# Shaping a nanobody against a DUF1653 protein

The target is a DUF1653 domain-containing protein from Microbacterium.

Target sequence: MGLPSGAQGGSHRRREDNMDRVIDPRFESRQVTDDEWLIVDHRYGPNDLRGTVACVYRVEDGVVDVVWLRDLPLAGCYQTVFDVLEDIRRFYVHEEHKHLHAV

Starting nanobody: EVQLVESGGGLVRAGGSLRLSCAASLRTSGYRIFMAGWFRQDPGKEREFVAAIFMSTDDTSYPDSVKGRFTISKDNARNAVYLQMNNLKPEDTAVYYCAVIVVYPSGRKGKFYWGQGTQVTVSS

Co-folded model of the target and the binder:
Amino acid sequence: MGLPSGAQGGSHRRREDNMDRVIDPRFESRQVTDDEWLIVDHRYGPNDLRGTVACVYRVEDGVVDVVWLRDLPLAGCYQTVFDVLEDIRRFYVHEEHKHLHAV
Amino acid sequence: EVQLVESGGGLVRAGGSLRLSCAASLRTSGYRIFMAGWFRQDPGKEREFVAAIFMSTDDTSYPDSVKGRFTISKDNARNAVYLQMNNLKPEDTAVYYCAVIVVYPSGRKGKFYWGQGTQVTVSS
Repeated sequence: MGLPSGAQGGSHRRREDNMDRVIDPRFESRQVTDDEWLIVDHRYGPNDLRGTVACVYRVEDGVVDVVWLRDLPLAGCYQTVFDVLEDIRRFYVHEEHKHLHAV
Repeated sequence: EVQLVESGGGLVRAGGSLRLSCAASLRTSGYRIFMAGWFRQDPGKEREFVAAIFMSTDDTSYPDSVKGRFTISKDNARNAVYLQMNNLKPEDTAVYYCAVIVVYPSGRKGKFYWGQGTQVTVSS
């Protein structure tokens, strides 16, 4: 069992400041304005338009609308951006299982 | 339904400048451009992201390879997007493609469209 011969500096390698890195999520919401988010797919490079899954807009407190850039059989309205992300993640997990069984 | 026409490509010496234009032709009312960008492609390689702009704000994004030399801009009234390319290098030689994300406000659908491309050649 070899430890990498890297530096042991910095006890705070952004673990505490970067919850996304703990999960390493494929899909991420990025806020564009106070009322507007993008959902991006990290299979594409940063800021690549091809990675845009959806645009999400706040309509009122507890209501967001979704404009889909992919043809997904998902809802058009949710309570939060997090709910949109979770539905996307759930859909793609299901699709992976279908792909494995389709062989 | 949406057609993109790129123009402004050509042959230029290293250190020179070119300005690419992309005009969007929207055949159906109700569409609007949400985001636009430029990509480029060398033969045999995948397309490379070059620039992006949000049409509702003026936020722009560039990779390090072109940052400071290329500038994306827009004309919302004409549904047009531009790429000003300065201090061109031979490595910038590629086919350049305009791309847009178009949204339907009433339909909750967006679509990604590509142009046909315009050749940029930078000679030493």

The site spans hydrophobic strand residues (Val32, Leu38, Cys55, Val67), the acidic Glu36 and Asp65, and a loop and helix segment from Asn47 to Arg50. The nanobody meets it with its framework and three binding loops, CDR1 to CDR3. Numbering runs sequentially along each chain, without an antibody scheme.

Every structure and binding outcome here is computed rather than measured. Each trial mutates the parent sequence, meaning the best nanobody so far.

## CDR3 and the neighbouring loops

Trial 1. Would F54D, R108G and F112L tighten or loosen the grip on the target?

Result: Loosen it, the prediction says. In the parent sequence, Phe54 rests on target Val32 and Leu38, while Arg108 forms a salt bridge with target Asp65. Aspartate and glycine seem ill suited to those roles, but no reliable pose emerges to confirm this.

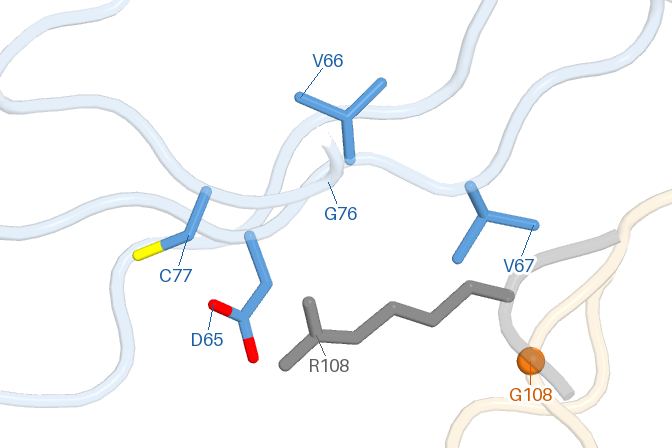
R108G near target Asp65 and Gly76, with the old side chain gray, the new orange and target residues blue. Throughout, dashed lines are the polar contacts of just the one model drawn; the discussion ignores those that don't recur across predictions.

Trial 2. R108F with G110I would impair recognition of the target. True?

Result: True, predicted recognition suffers badly. Binder residues 108 and 110 both form backbone hydrogen bonds with target Trp68. The variant's placement is uncertain, but a branched side chain replacing glycine may crowd that pairing.

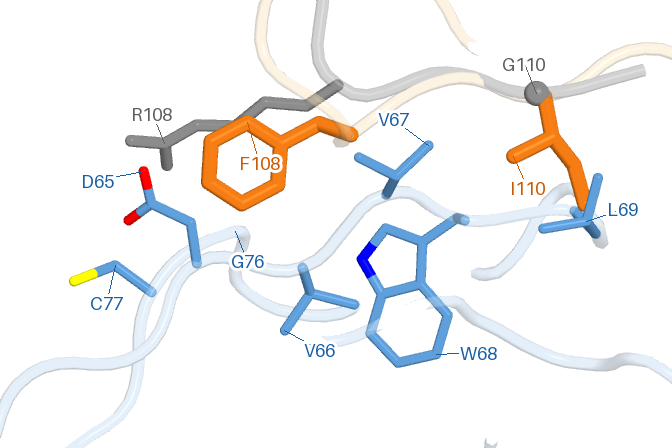
R108F and G110I laid onto the parent's pose, near target Asp65, Trp68 and Leu69.

Trial 3. In which direction, if any, do F54D and S61P move binding?

Result: Steeply downward in the prediction, with no dependable pose. Proline lacks the hydroxyl of binder Ser61, which hydrogen-bonds to target Asn47, and aspartate again brings charge to a hydrophobic patch.

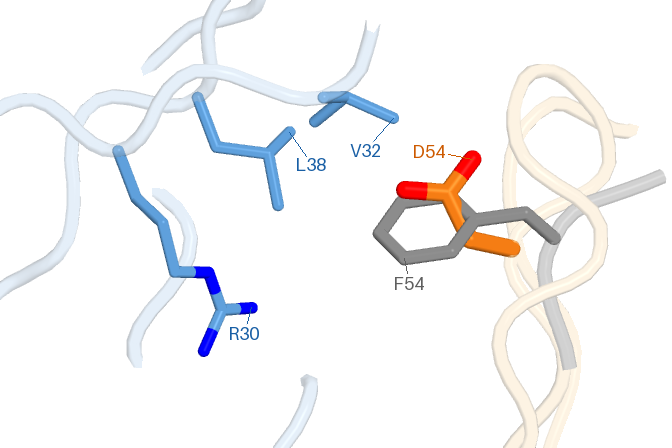
F54D overlaid on the parent's pose, beside target Arg30, Val32 and Leu38.

Trial 4. Do F34Y, G37P and A52E do anything to binding?

Result: Yes, they are expected to weaken it greatly. Binder Phe34 lies against target Leu38 and Cys55, while the small Gly37 and Ala52 graze target Leu49. Proline might distort the nanobody and glutamate bury a charge, though the complex is too uncertain to tell.

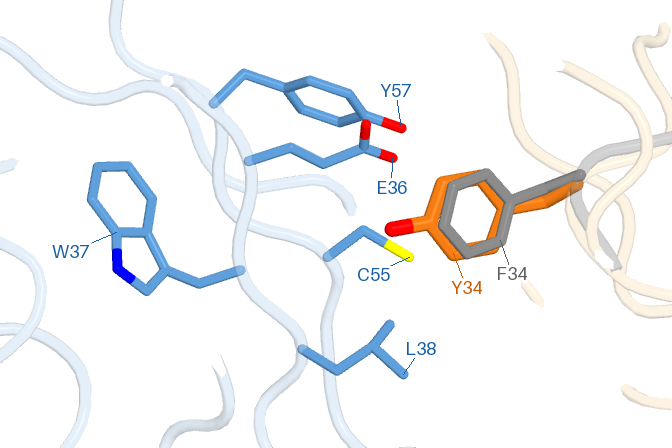
F34Y superimposed on the parent's pose, near target Leu38, Cys55 and Tyr57.

Trial 5. Judge F54W, T57Q and R108M: does binding drop?

Result: Yes, computed binding drops. Methionine cannot keep the salt bridge to target Asp65, and the other mutations add bulk near target Val32 and Thr33. Without a trustworthy pose, the cause stays open.

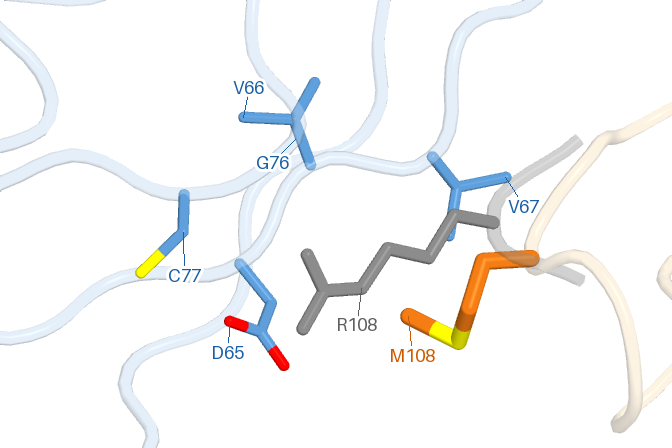
R108M beside target Asp65, Val67 and Gly76.

Trial 6. Does binding rise after R108Q and F112L?

Result: Yes, predicted binding rises, and this becomes the parent sequence. Binder Gln108 loses the salt bridge but keeps hydrogen bonds to the backbones of target Trp68 and Gly76. Binder Leu112 covers target Leu49 and Arg50, as phenylalanine did.

Elsewhere, binder Arg32 gains a salt bridge to target Glu36 and a hydrogen bond to Tyr57, and binder Met35 reaches target Asn47. These gains may outweigh the loss, but neither mutation can be credited alone.

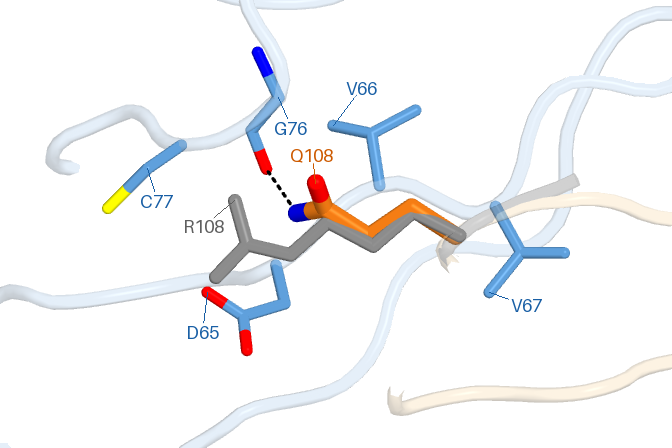
R108Q beside target Asp65, Val67 and Gly76.

## CDR1 and CDR2 across the strands

Trial 7. Would F34Y and M35T tighten or loosen the grip?

Result: Loosen it considerably, as modelled. Binder Tyr34 keeps the old ring's contacts and adds target Tyr57, but the shorter Thr35 loses target Asn47 while retaining Leu49. Such modest changes hardly explain so large a decline.

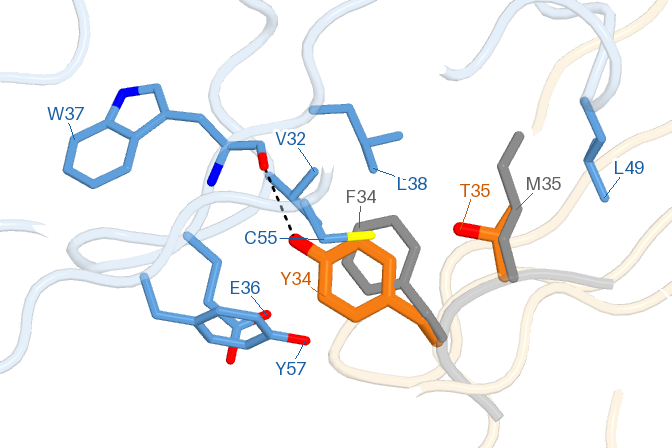
F34Y and M35T among target Leu38, Leu49, Cys55 and Tyr57.

Trial 8. R32G, S61N and K109T would impair recognition. True?

Result: True, predicted recognition is far poorer, and the pose is unresolved. Glycine removes the binder side chain that engages target Glu36 and Tyr57, and asparagine may fit less well than serine against target Asn47.

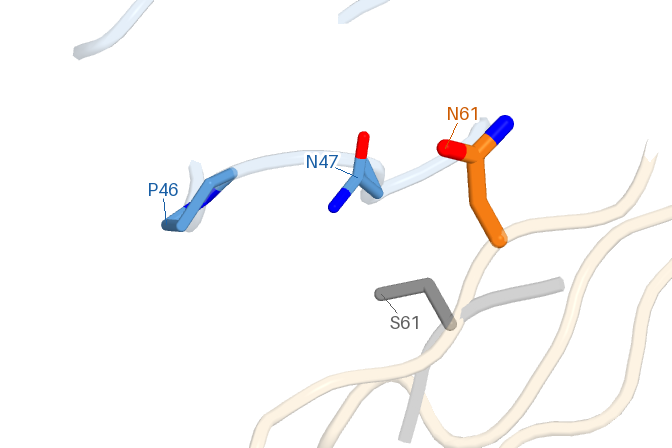
S61N beside target Pro46 and Asn47.

Trial 9. Which way, if at all, do F54I and T57S move binding?

Result: No clear change is predicted, so the parent sequence stays. Binder Ile54 still covers target Val32 and Leu38, suggesting that this patch accepts a hydrophobic side chain without a ring. The pose shifts: binder Met35 leaves target Asn47 and Leu49, while binder Ile101 and Val103 gain strand contacts, perhaps compensating.

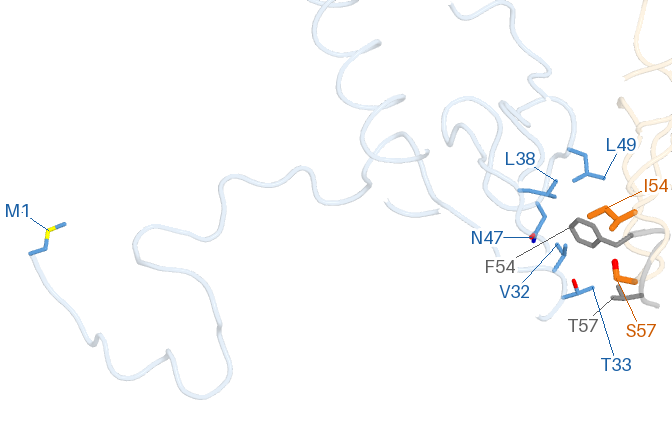
F54I and T57S with target Val32, Thr33 and Leu38.

## Around the Val67 and Trp68 strand of the target

Trial 10. Do I101V and G110R affect binding at all?

Result: Yes, computed binding weakens sharply, leaving no credible pose. Valine shortens binder Ile101, which nestles against target Leu49, Thr52 and Leu69. Arginine may meanwhile obstruct the close backbone approach to target Trp68.

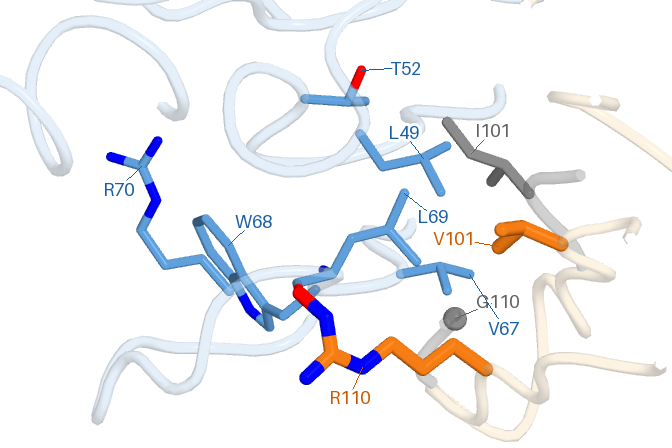
I101V and G110R near target Leu49, Thr52, Trp68 and Leu69.

Trial 11. Judge S61V, G110P and L112I: does binding drop?

Result: Yes, a large drop is predicted, and the placement is doubtful. Proline has no backbone NH to donate, which could spoil pairing with target Trp68. Valine offers target Asn47 no hydroxyl, and isoleucine changes the shape presented to target Leu49.

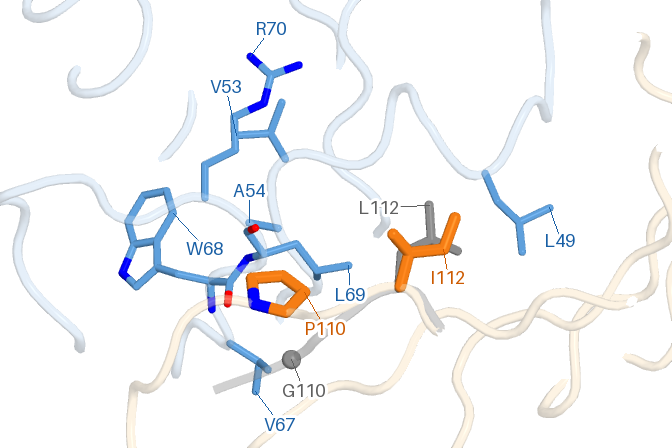
G110P and L112I laid onto the parent's pose, near target Leu49 and Trp68.

Trial 12. Does binding rise after T57W and Y104V?

Result: No, it falls a long way in the prediction. Binder Trp57 and Val104 turn glancing contacts into packing against target Val32 and Val67, respectively, while binder Arg32 loses its hydrogen bond to target Tyr57. That loss may contribute; added packing evidently guarantees nothing.

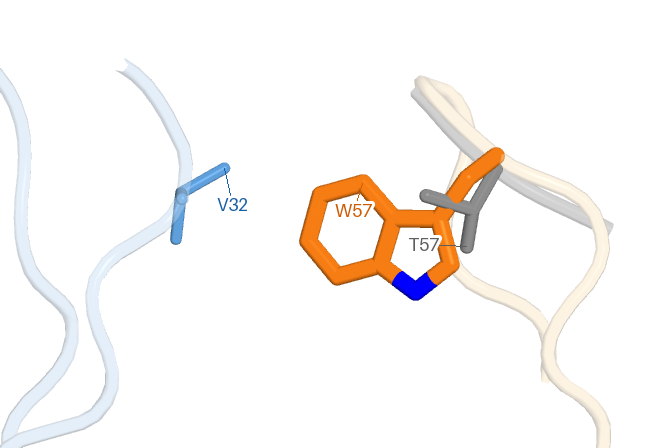
T57W beside target Val32, with the old binder laid onto the new pose.

Trial 13. Would A99L, G110V and L112F tighten or loosen the grip?

Result: Loosen it greatly, by prediction, with no settled pose. The starting nanobody accommodates Phe112, so suspicion falls more on added bulk at binder position 110, beside target Trp68, or 99, beside target Leu49.

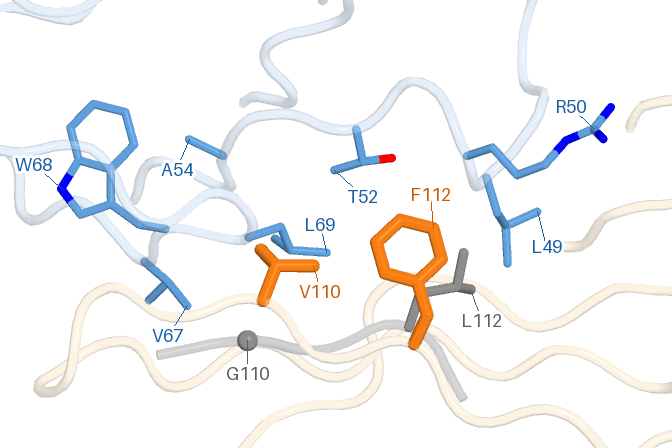
G110V and L112F overlaid on the parent's pose, near target Leu49, Arg50 and Trp68.

## Near target Glu36

Trial 14. S56Q with V103A would impair recognition. True?

Result: True, modelled recognition is severely impaired. Binder Ser56 hydrogen-bonds to target Glu36, whereas glutamine leans on target Val32. Binder Ala103 touches target Cys55 instead of Val67. Hydrogen bonds to target Tyr57 and Asn47 also vanish, suggesting a disturbance across the interface.

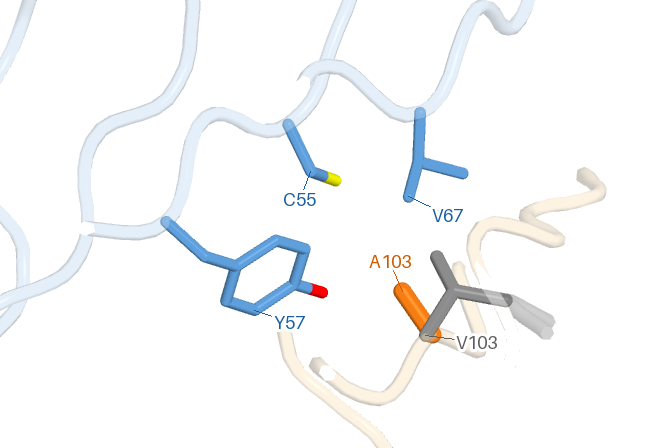
V103A among target Cys55, Tyr57 and Val67.

Trial 15. In which direction, if any, do F34L and S56L move binding?

Result: Far downward, computationally. Binder Leu56 cannot reproduce serine's side-chain hydrogen bond to target Glu36, and Leu34 offers less surface to target Leu38 and Cys55. With no convincing pose, either explanation is tentative.

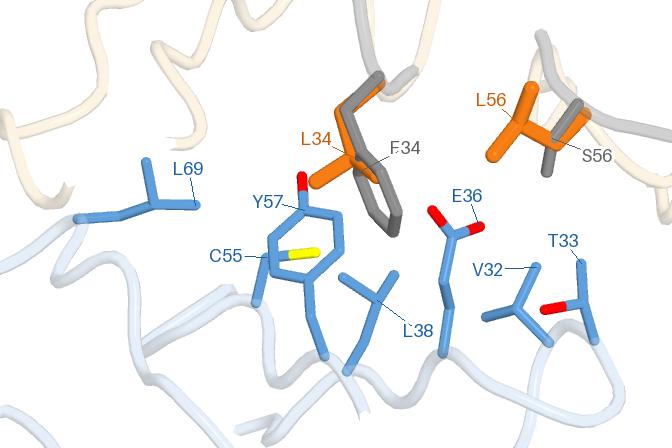
F34L and S56L near target Glu36, Leu38 and Cys55.

## Around target Asn47 and Leu49

Trial 16. Do M35Q, A36G and Q108L do anything to binding?

Result: Yes, they weaken predicted binding. Binder Gln35 keeps target Leu49 but loses Asn47, and Gly36 remains a marginal contact. Binder Leu108 only brushes the strand, losing the hydrogen bonds to target Trp68 and Gly76, which probably loosens CDR3.

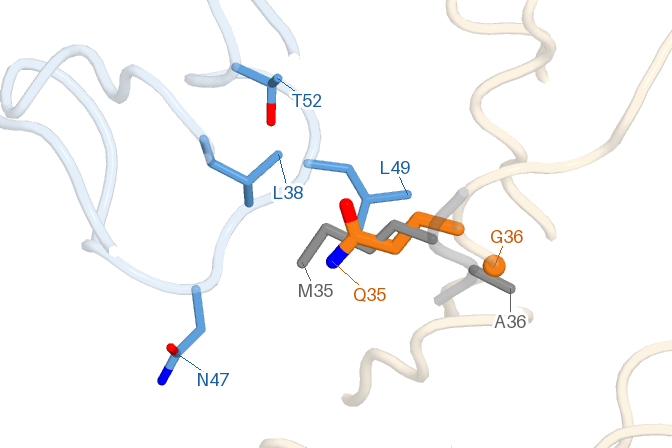
M35Q and A36G near target Asn47 and Leu49.

Trial 17. Judge A52M with S61F: does binding drop?

Result: Yes, it is expected to drop. Binder Met52 settles against target Leu49, but Phe61 trades the hydrogen bond with target Asn47 for packing on Arg30. Binder Phe34, Met35 and Phe39 each give up a contact, perhaps displaced by the added bulk.

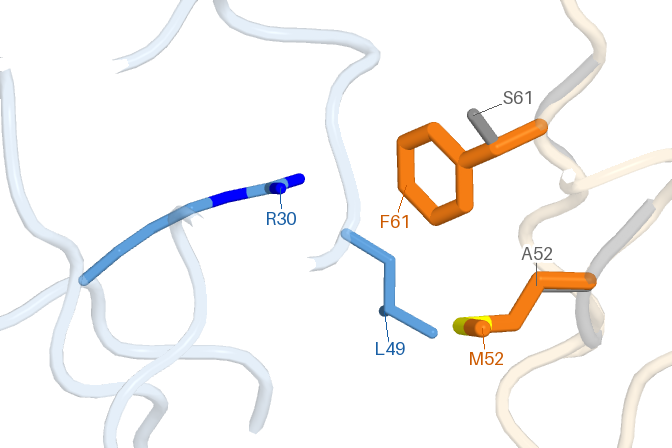
A52M and S61F near target Arg30 and Leu49, with the old binder laid onto the new pose.

## CDR1 and CDR3 together

Trial 18. Does binding rise after F34N, V103L and Q108K?

Result: Yes, computed binding rises, and this becomes the parent sequence. Binder Asn34 exchanges hydrophobic packing for a hydrogen bond to target Glu36. The longer Leu103 keeps target Val67 and also reaches Cys55 and Tyr57. Binder Lys108 restores the salt bridge to target Asp65 while preserving the bonds to Trp68 and Gly76. Each seems well matched, but their separate contributions are unknown.

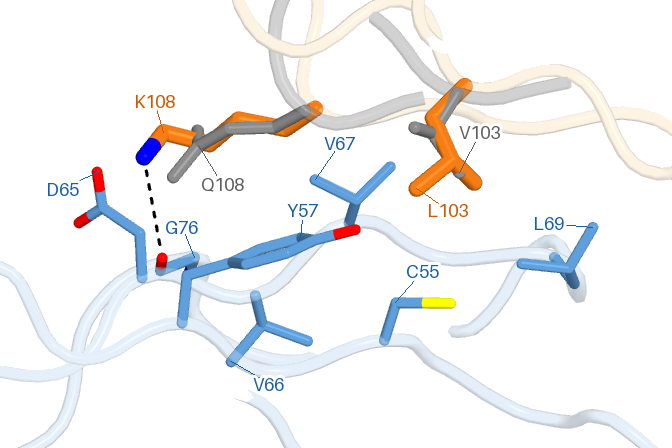
Q108K and V103L among target Cys55, Tyr57, Asp65 and Val67.

Trial 19. Would T28S, G30D and P105L tighten or loosen the grip?

Result: Likely neither, by prediction, so the parent sequence stays. None of the new residues holds a steady target contact, which may explain the indifference. Binder Lys108 loses its hold on target Gly76 without evident cost.

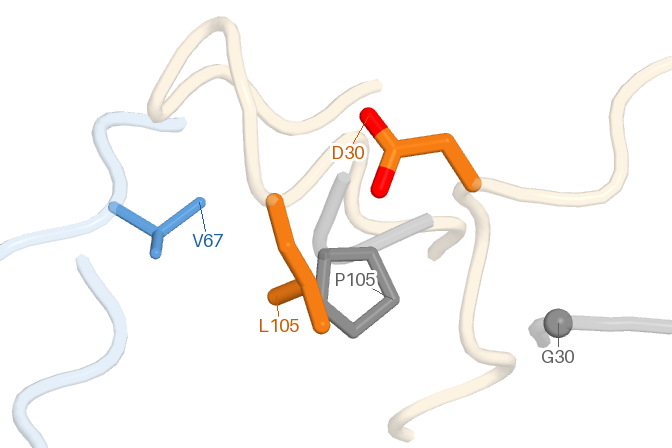
P105L and G30D shown with target Val67.

## The whole interface

The best design comes from trial 18 and carries F34N, V103L, R108K and F112L relative to the start. Its predicted binding is far better than the starting nanobody's, and its interface is modelled with moderate confidence.

Final nanobody: EVQLVESGGGLVRAGGSLRLSCAASLRTSGYRINMAGWFRQDPGKEREFVAAIFMSTDDTSYPDSVKGRFTISKDNARNAVYLQMNNLKPEDTAVYYCAVIVLYPSGKKGKLYWGQGTQVTVSS

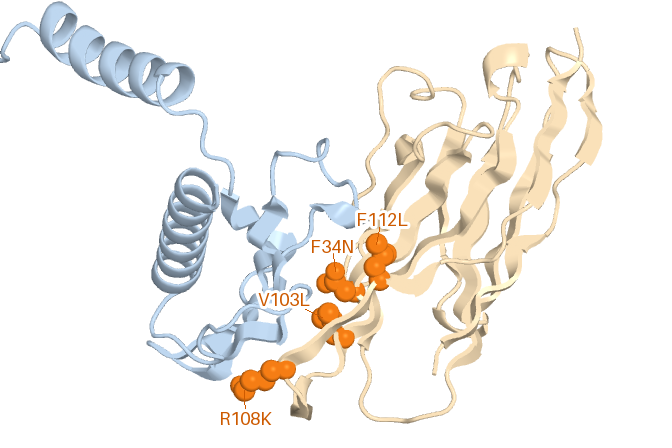
The final complex, with the target pale blue, the binder pale orange and side chains differing from the start as orange spheres.

The predictions favor a CDR3 backbone paired with target Trp68, with glycine at binder position 110. Every variant replacing that glycine fares much worse, although each carries other mutations too. At binder position 108, lysine combines backbone pairing with a salt bridge to target Asp65, though glutamine shows that the charge is optional.

They also favor hydrophobic cover: binder Leu103 over target Cys55, Tyr57 and Val67, phenylalanine or isoleucine at 54 over target Val32 and Leu38, and binder Met35, Phe39, Ile101 and Leu112 around target Leu49. Polar partners complete the fit, with binder Asn34 and Ser56 facing target Glu36, binder Ser61 facing target Asn47, and binder Arg32 reaching target Tyr57.

As far as combined mutations can show, the changes to avoid in the binder are any side chain at 110, aspartate at 54, polar replacements for Met35, and larger residues in place of Ser56 or Ser61.